# Fitting a nanobody to 3-dehydroquinate dehydratase

This site on bacterial 3-dehydroquinate dehydratase asks a binder to satisfy several kinds of chemistry at once. Aromatic rings and small nonpolar residues lie among asparagines and charged side chains, on a surface built from both helices and loops. Covering the greasy parts can pay, but any polar group buried along the way gives up water and needs a new partner.

The target sequence: MHIKIINGANLNFLGIREPHIYGNTSLVDLENTISEHANKTQTDVSFFQSNVEGEIINCIQECYHQKIDGIIINPGAFTHYSYAISDAIKSVAIPIVEVHISNIYTREEFRRHSVTANACVGAITGLGMAGYILALDYFKLM

The starting nanobody: EVQLVESGGGVVQPGGSLRLSCVASRIDVEYAAMAWYRQTPGNQRDWLATIMGKDIRHYADSVKGRFTVSRDNAKNTVYLQMNSLRPEDTALYYCRDDVLEYWGQGTLVTVSS

The predicted pose of the binder on its target:
């Protein structure tokens, strides 16, 4: 089973403020943590991050061509306004789980709305970086 | 390290105007959900305005029509134009990346005669 992890805009700067706990980059540390968990559960993972909406769309479509079994996506700010990413998710017959590090339901009404999650099989919000691990485990239970 | 640095606060008379700036480092404000908040002593930080996407802007009812959020992607800077200021607008004003949850240090605005 091969799962693609996609992180959207500015998520390459995730968690840099705490280098004494997690080293110099938390996205790389997150990816290492996900990879270690995937190895224990005999799951292959690959990673992609972009600030560019069109590159995220191309990545989703490439997952279809590569016959990727599932996608975990954190769209960042695109969550709230990118109908193009939502359309890309709808266009591939791949189960996609949306992840948010923070709890979007504690926010203003327009921030509680995800235009991309409507196209996903489910969403995990507010559980920090553990949300990625939980989403990976979801695919193992399918 | 992501840093958000607010400036432009000061003392102004009722009915006056101020323009706040927030310079971001490391992140690209063009692709962010950037927001302004304010806080009075003993209270929670109140959301005021957010800018995201091409030019999607949202405002709290308390400031709609008086405050305008904007940005300059070339300078990686977000602005809050505050018009028709009132004494109840006196607060510490914060810039925030709402997705990554990084806060600036704040800039003080005082509206008094």
């Amino acid at each position: 089973m091969h799962i693609k992890i996609i992180n959207g805009a500015n998520l390459n700067f995730l968690g840099i403020r705490e280098p004494h706990i997690y080293g110099n980059t938390s996205l790389v540390d997150l990816e290492n943590t996900i990879s270690e968990h995937a190895n224990k559960t005999q799951t292959d993972v690959s990673f992609f991050q972009s600030n560019v909406e069109g590159e995220i769309i191309n990545c989703i479509q490439e997952c279809y061509h590569q016959k990727i079994d599932g996608i975990i996506i954190n769209p960042g700010a695109f969550t709230h306004y990118s109908y193009a990413i939502s359309d890309a998710i709808k266009s591939v017959a791949i189960p996609i789980v949306e992840v948010h590090i923070s709890n979007i339901y504690t926010r203003e009404e327009f921030r509680r709305h995800s235009v991309t999650a409507n196209a996903c099989v489910g969403a995990i919000t507010g559980l920090g970086m553990a949300g990625y691990i939980l989403a990976l485990d979801y695919f193992k239970l399918m | 390290e992501v840093q958000l640095v607010e400036s432009g606060g000061g003392v102004v008379q009722p009915g006056g105007s101020l323009r706040l700036s927030c310079v971001a480092s490391r992140i690209d404000v063009e692709y962010a959900a950037m927001a302004w908040y304010r806080q009075t002593p003993g209270n929670q930080r109140d959301w005021l305005a957010t800018i995201m996407g091409k030019d999607i802007r949202h405002y709290a009812d308390s400031v709609k029509g008086r405050f305008t959020v904007s940005r300059d992607n070339a300078k990686n800077t977000v602005y809050l134009q505050m018009n028709s200021l009132r004494p109840e607008d006196t607060a510490l004003y914060y810039c925030r990346d709402d997705v990554l949850e990084y806060w600036g240090q704040g800039t003080l605005v005082t509206v008094s005669s």

Every structure here was predicted, and every verdict on binding came from assessing those models, with nothing measured. Residues are numbered sequentially along each chain, without an antibody numbering scheme. In each round, a script mutated the best design so far, the incumbent, and the variant was compared with it.

## Round 1: V99A

V99A, in the nanobody's CDR3, was predicted to weaken binding sharply. The valine had rested against the target's G76 and A77, and with alanine the complex could no longer be modelled reliably. Such small target residues offer little side chain to meet, so the binder probably has to supply the bulk.

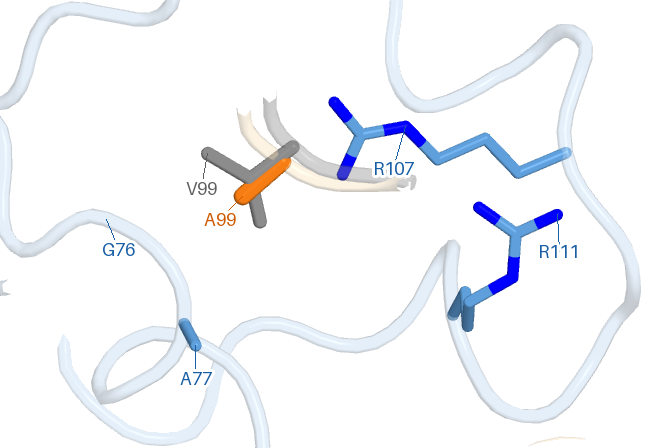
V99A beside target G76, A77, R107 and R111, with the old side chain in gray, the new one in orange and the target's residues in blue. Throughout, dashed lines are the polar contacts of just the one model drawn; the text counts only contacts that most of the models share.

## Round 2: D28G

In CDR1, D28G left predicted binding essentially unchanged, and the starting design stayed. The aspartate had hydrogen-bonded to the target's N10 through its backbone, and glycine did the same. The carboxylate apparently added little.

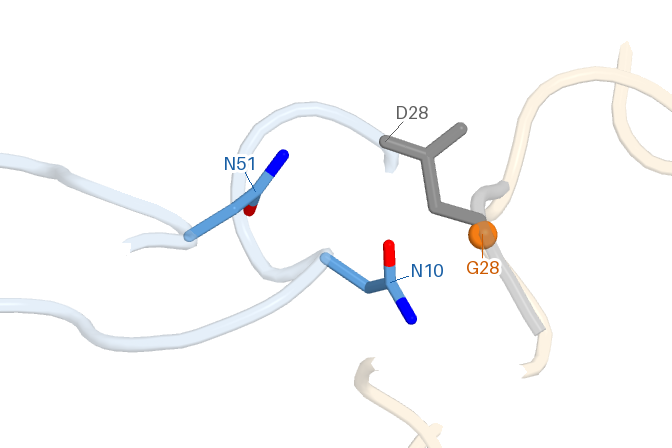
D28G with target N10 and N51.

## Round 3: I56V

I56V shortened a CDR2 side chain and was predicted to weaken binding severely. Isoleucine had lain against the target's Y81, while the valine variant had no dependable placement on the target. Valine is only one carbon smaller, but that carbon may have been needed to reach the ring.

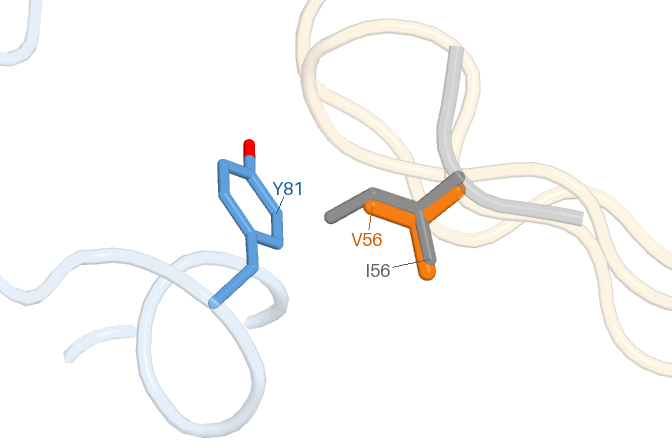
I56V with target Y81.

## Round 4: V99I

V99I made no appreciable difference to predicted binding and was not kept. Isoleucine covered the target's G76 and A77 as valine had, and the binder's E101 picked up a hydrogen bond to target S102. Together with the alanine result, this suggested that valine already provided enough bulk, with room for a little more.

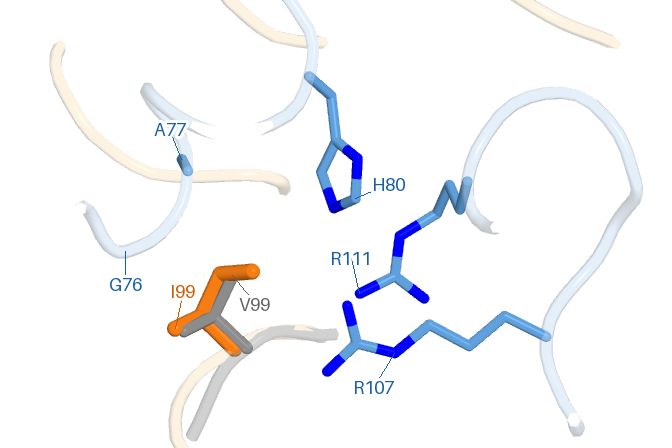
V99I among target G76, A77, H80, R107 and R111.

## Round 5: T50S

The CDR2 mutation T50S was predicted to weaken binding. Threonine had touched the target's F110, and the serine variant yielded no trustworthy model of the complex. Serine retains the hydroxyl but lacks the methyl, so the nonpolar part of threonine was probably what suited the phenyl ring.

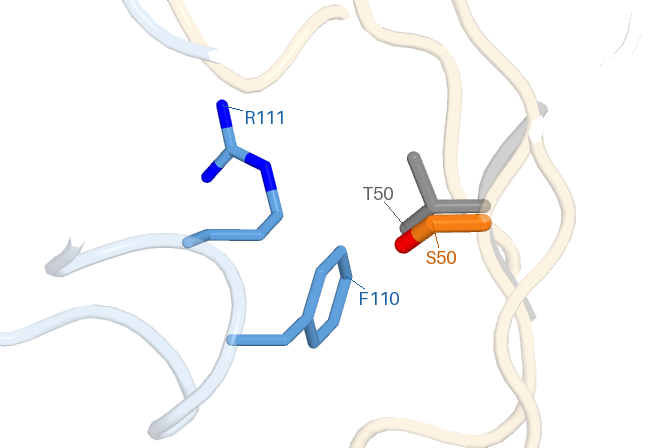
T50S with target F110 and R111.

## Round 6: D28I

D28I was predicted to strengthen binding, and the variant became the incumbent. The backbone hydrogen bond to target N10 persisted, and the binder's nearby Y31 gained contact with target A9. Since glycine had been neutral here, removing the charge was unlikely to be the whole explanation. A branched, nonpolar side chain may have helped CDR1 settle against the target.

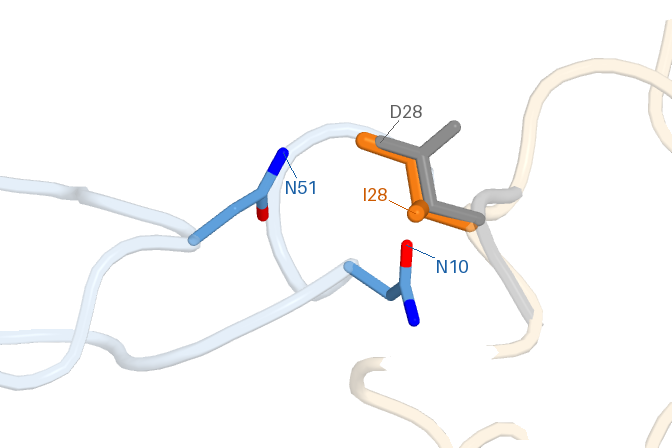
D28I with target N10 and N51.

## Round 7: I27Y

With I27Y, next door in CDR1, predicted binding weakened, so the D28I design stood. Isoleucine had touched both N10 and F13 on the target, whereas tyrosine kept only N10. The binder's Y31 also lost target A9, and its L100 lost target L14. The larger ring may have fitted poorly enough to shift its neighbors.

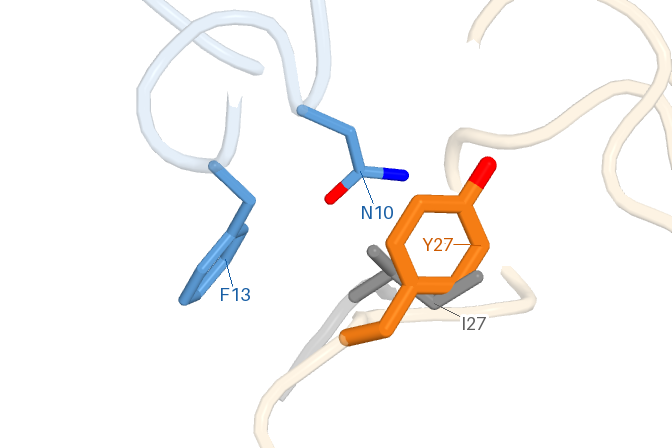
I27Y with target N10 and F13.

## Round 8: A33S/Y102F

A33S/Y102F, pairing CDR1 and CDR3 mutations, had little net effect on predicted binding and was set aside. Binder position 33 only grazed the target's A77 and R111 with either side chain. The binder's Y102 had hydrogen-bonded to the backbone of target F13 and I16 and leaned on R17, but phenylalanine made no lasting contact.

Elsewhere, binder Y31 lost target A9, and binder D98 was no longer close to the like-charged target E108. Either the tyrosine's bonds were worth little, or the other changes offset their loss.

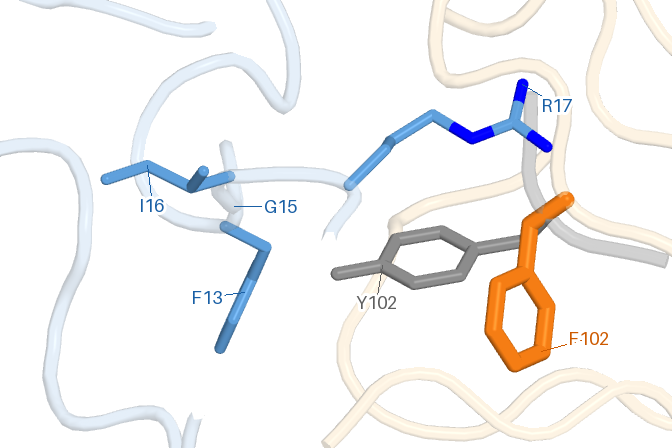
Y102F with target F13, G15, I16 and R17.

## Round 9: K54Y/H58Y

K54Y/H58Y put two tyrosines into CDR2 and was predicted to strengthen binding. Both joined D28I in the new incumbent. The lysine had made no stable contact, but Y54 hydrogen-bonded to the target's E53 and lay against its Y81. Tyrosine suits such a spot, offering a hydroxyl to the carboxylate and a ring to the aromatic neighbor.

Position 58 touched target F110 before and after. The gain came even though binder Y31 lost target A9 and binder Y102 lost I16 and R17. The new contacts pointed toward position 54, but this round alone could not divide the credit.

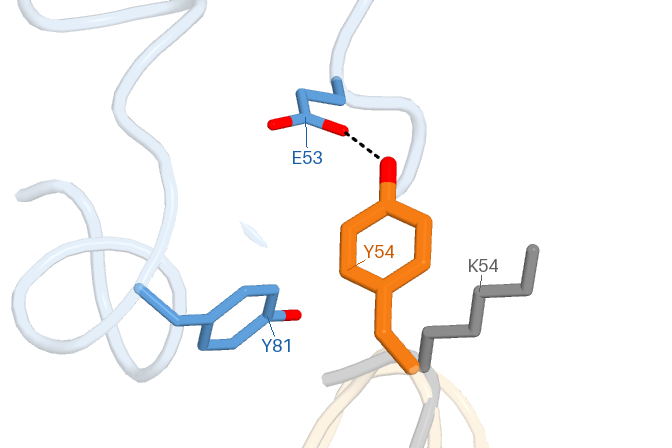
K54Y with target E53 and Y81.

## Round 10: Y31V

Y31V, in CDR1, was predicted to strengthen binding greatly and was carried forward. Tyrosine had rested on the target's polar N51. Valine instead nestled against target A9 and F78, and its backbone formed a hydrogen bond to target Y81. The smaller side chain probably let the loop sit closer, finding nonpolar partners and bringing its main chain within bonding distance.

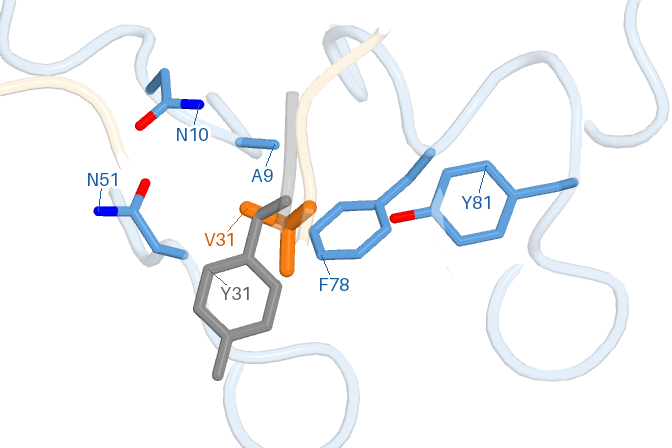
Y31V among target A9, N10, N51, F78 and Y81.

## Round 11: Y102K

Predicted binding held about level with Y102K, and the incumbent stayed. In the incumbent's model, the tyrosine hydrogen-bonded to the backbone of target F13 and I16. Lysine found no consistent partner, and binder L100 also lost target N10 and L14. As in round 8, the tyrosine seemed dispensable, perhaps because bonds to an exposed loop only replace those that water would make.

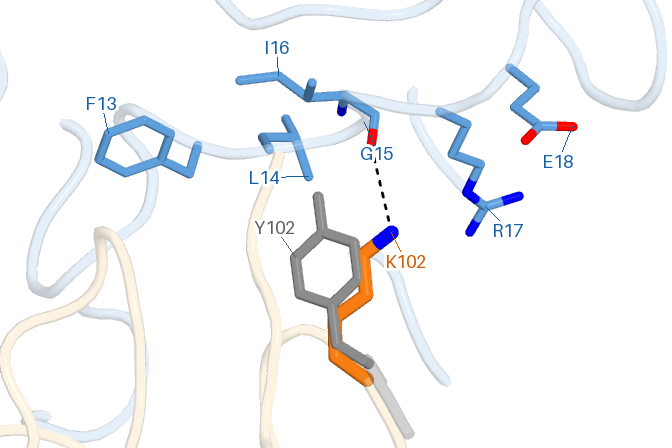
Y102K with the target loop from F13 to E18.

## Round 12: I28L/G53K

I28L/G53K, spanning CDR1 and CDR2, was predicted to weaken binding drastically. The binder's I28 had kept its backbone bond to target N10 and by now also touched N51, while its G53 merely brushed target Y81. No convincing bound arrangement emerged for the variant. Lysine may have crowded a tight turn, or leucine's different branching may have unsettled CDR1, but neither mutation was tested alone.

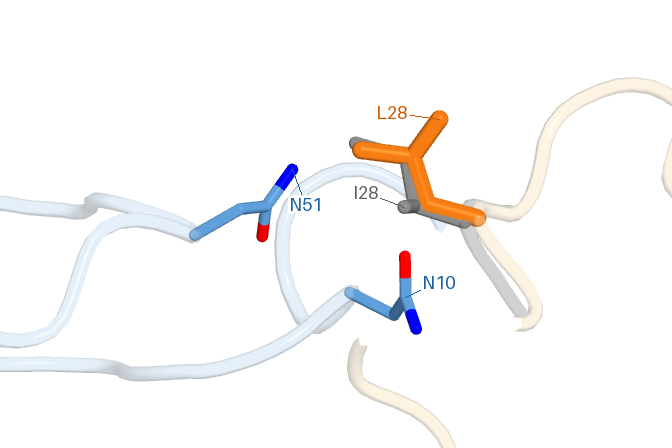
I28L overlaid on the incumbent's structure, with target N10 and N51.

## Round 13: V99N/L100H

A large loss of predicted binding followed V99N/L100H in CDR3. Asparagine kept the valine's contact with target A77 but lost G76. Histidine gave up the leucine's contacts with target N10 and L14 and only skimmed E18. A new hydrogen bond from binder Y37 to target E108 did not compensate.

Making both residues more polar probably spoiled a hydrophobic fit. Their shares could not be separated, although position 99 had already proved sensitive and L100 had lost the same contacts harmlessly in round 11.

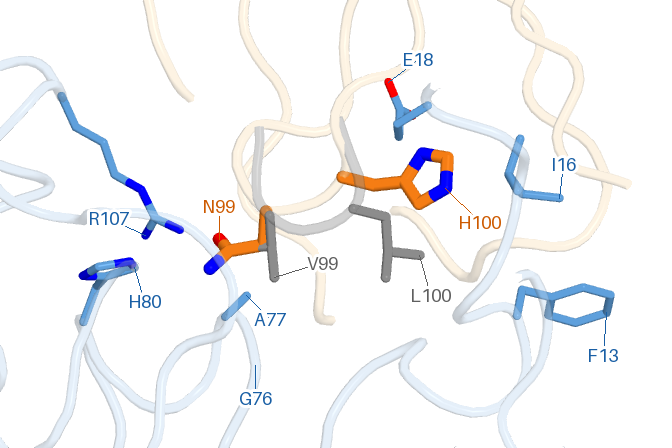
V99N/L100H with target F13, I16, E18, G76, A77, H80 and R107.

## Round 14: Y54W/Y58V

Y54W/Y58V was predicted to weaken binding, so both CDR2 tyrosines stayed. Tryptophan preserved the hydrogen bond to target E53 and the contact with Y81, but no longer pressed against E53. Valine still reached target F110. Binder M52 lost target H80, while binder R96 moved out of range of the like-charged target R111. A bulkier ring at 54 or a smaller surface at 58 could each have loosened the fit.

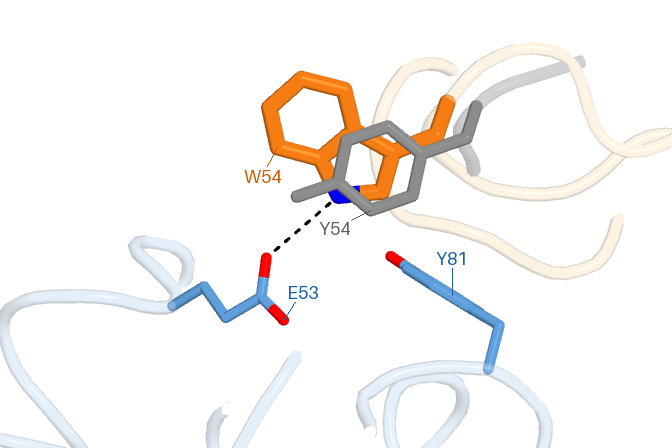
Y54W with target E53 and Y81.

## Round 15: I56L

I56L neither strengthened nor weakened predicted binding noticeably, and isoleucine was retained. Leucine met the target's Y81 as isoleucine had, though binder D98 lost its backbone hydrogen bond to target R111. Given the earlier valine result, reach seemed to matter more here than the position of the branch.

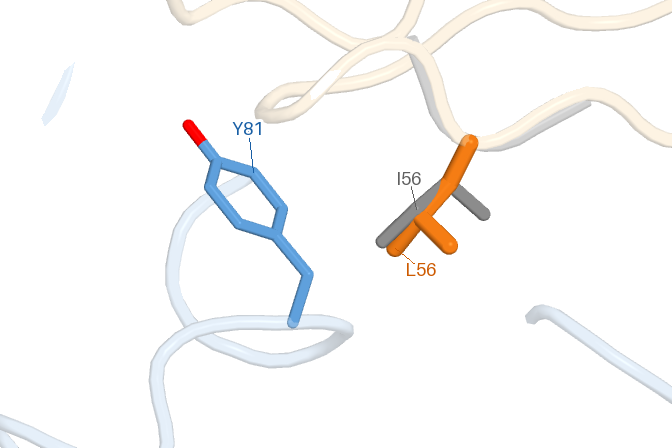
I56L with target Y81.

## Round 16: Y58H

Restoring the original histidine with Y58H left predicted binding much the same, and the incumbent kept its tyrosine. Either ring lay against the target's F110. This reversal isolated half of round 9 and suggested that K54Y had supplied that gain, although the comparison was made in a design that now also carried V31.

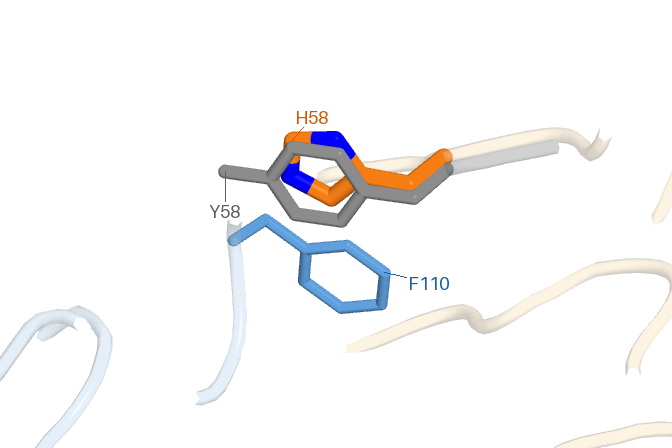
Y58H with target F110.

## Round 17: R26I

The CDR1 mutation R26I was predicted to weaken binding and was dropped. Both arginine and isoleucine touched the target's F13, so the contacts did not explain the loss. Arginine's flat, charged end can interact favorably with an aromatic ring, which is one possible reason.

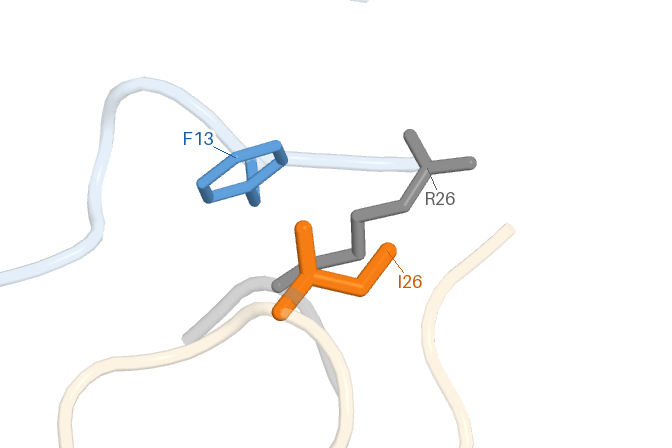
R26I with target F13.

## The resulting design

The best design was the incumbent from round 10, carrying D28I/Y31V/K54Y/H58Y. It was predicted to bind far more strongly than the starting nanobody, and its interface was modelled with confidence.

Its sequence: EVQLVESGGGVVQPGGSLRLSCVASRIIVEVAAMAWYRQTPGNQRDWLATIMGYDIRYYADSVKGRFTVSRDNAKNTVYLQMNSLRPEDTALYYCRDDVLEYWGQGTLVTVSS

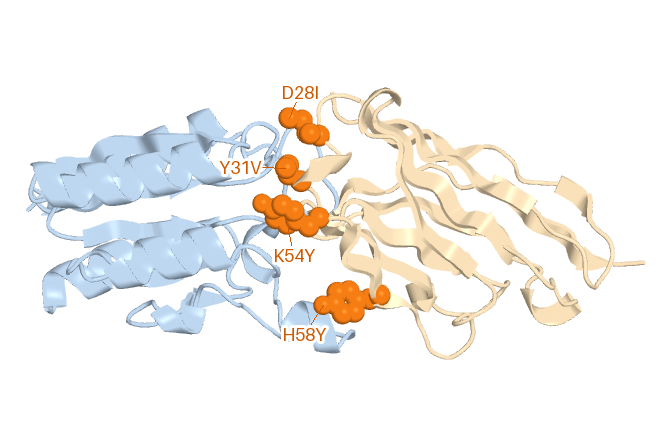
The whole final complex, with the target in pale blue, the binder in pale orange and the side chains that differ from the start as orange spheres.

## What this target wants from a binder

The predictions favor nonpolar side chains of closely matched size. In the binder's CDR1, that means a compact valine at 31 against target A9 and F78, with its backbone bonded to Y81. Isoleucine is favored at 27 and 28 beside target N10, and arginine at 26 against F13.

Around the target's Y81, the models favor tyrosine at binder position 54, where it can also bond to E53, and isoleucine or leucine at 56. Target F110 is well served by threonine at 50 and either tyrosine or histidine at 58. In CDR3, position 99 calls for valine or isoleucine over target G76 and A77, while 102 appears tolerant despite its hydrogen bonds. The binder's W47 and M52 also touch target F110, and its D98 forms a salt bridge with R111, but those residues were never varied.

The predictions argue against trimming binder positions 50, 56 or 99, placing tyrosine at 27 or 31, or putting isoleucine at 26. They also disfavor making 99 and 100 polar together, as well as the pairs I28L/G53K and Y54W/Y58V, though the blame within each pair remains uncertain.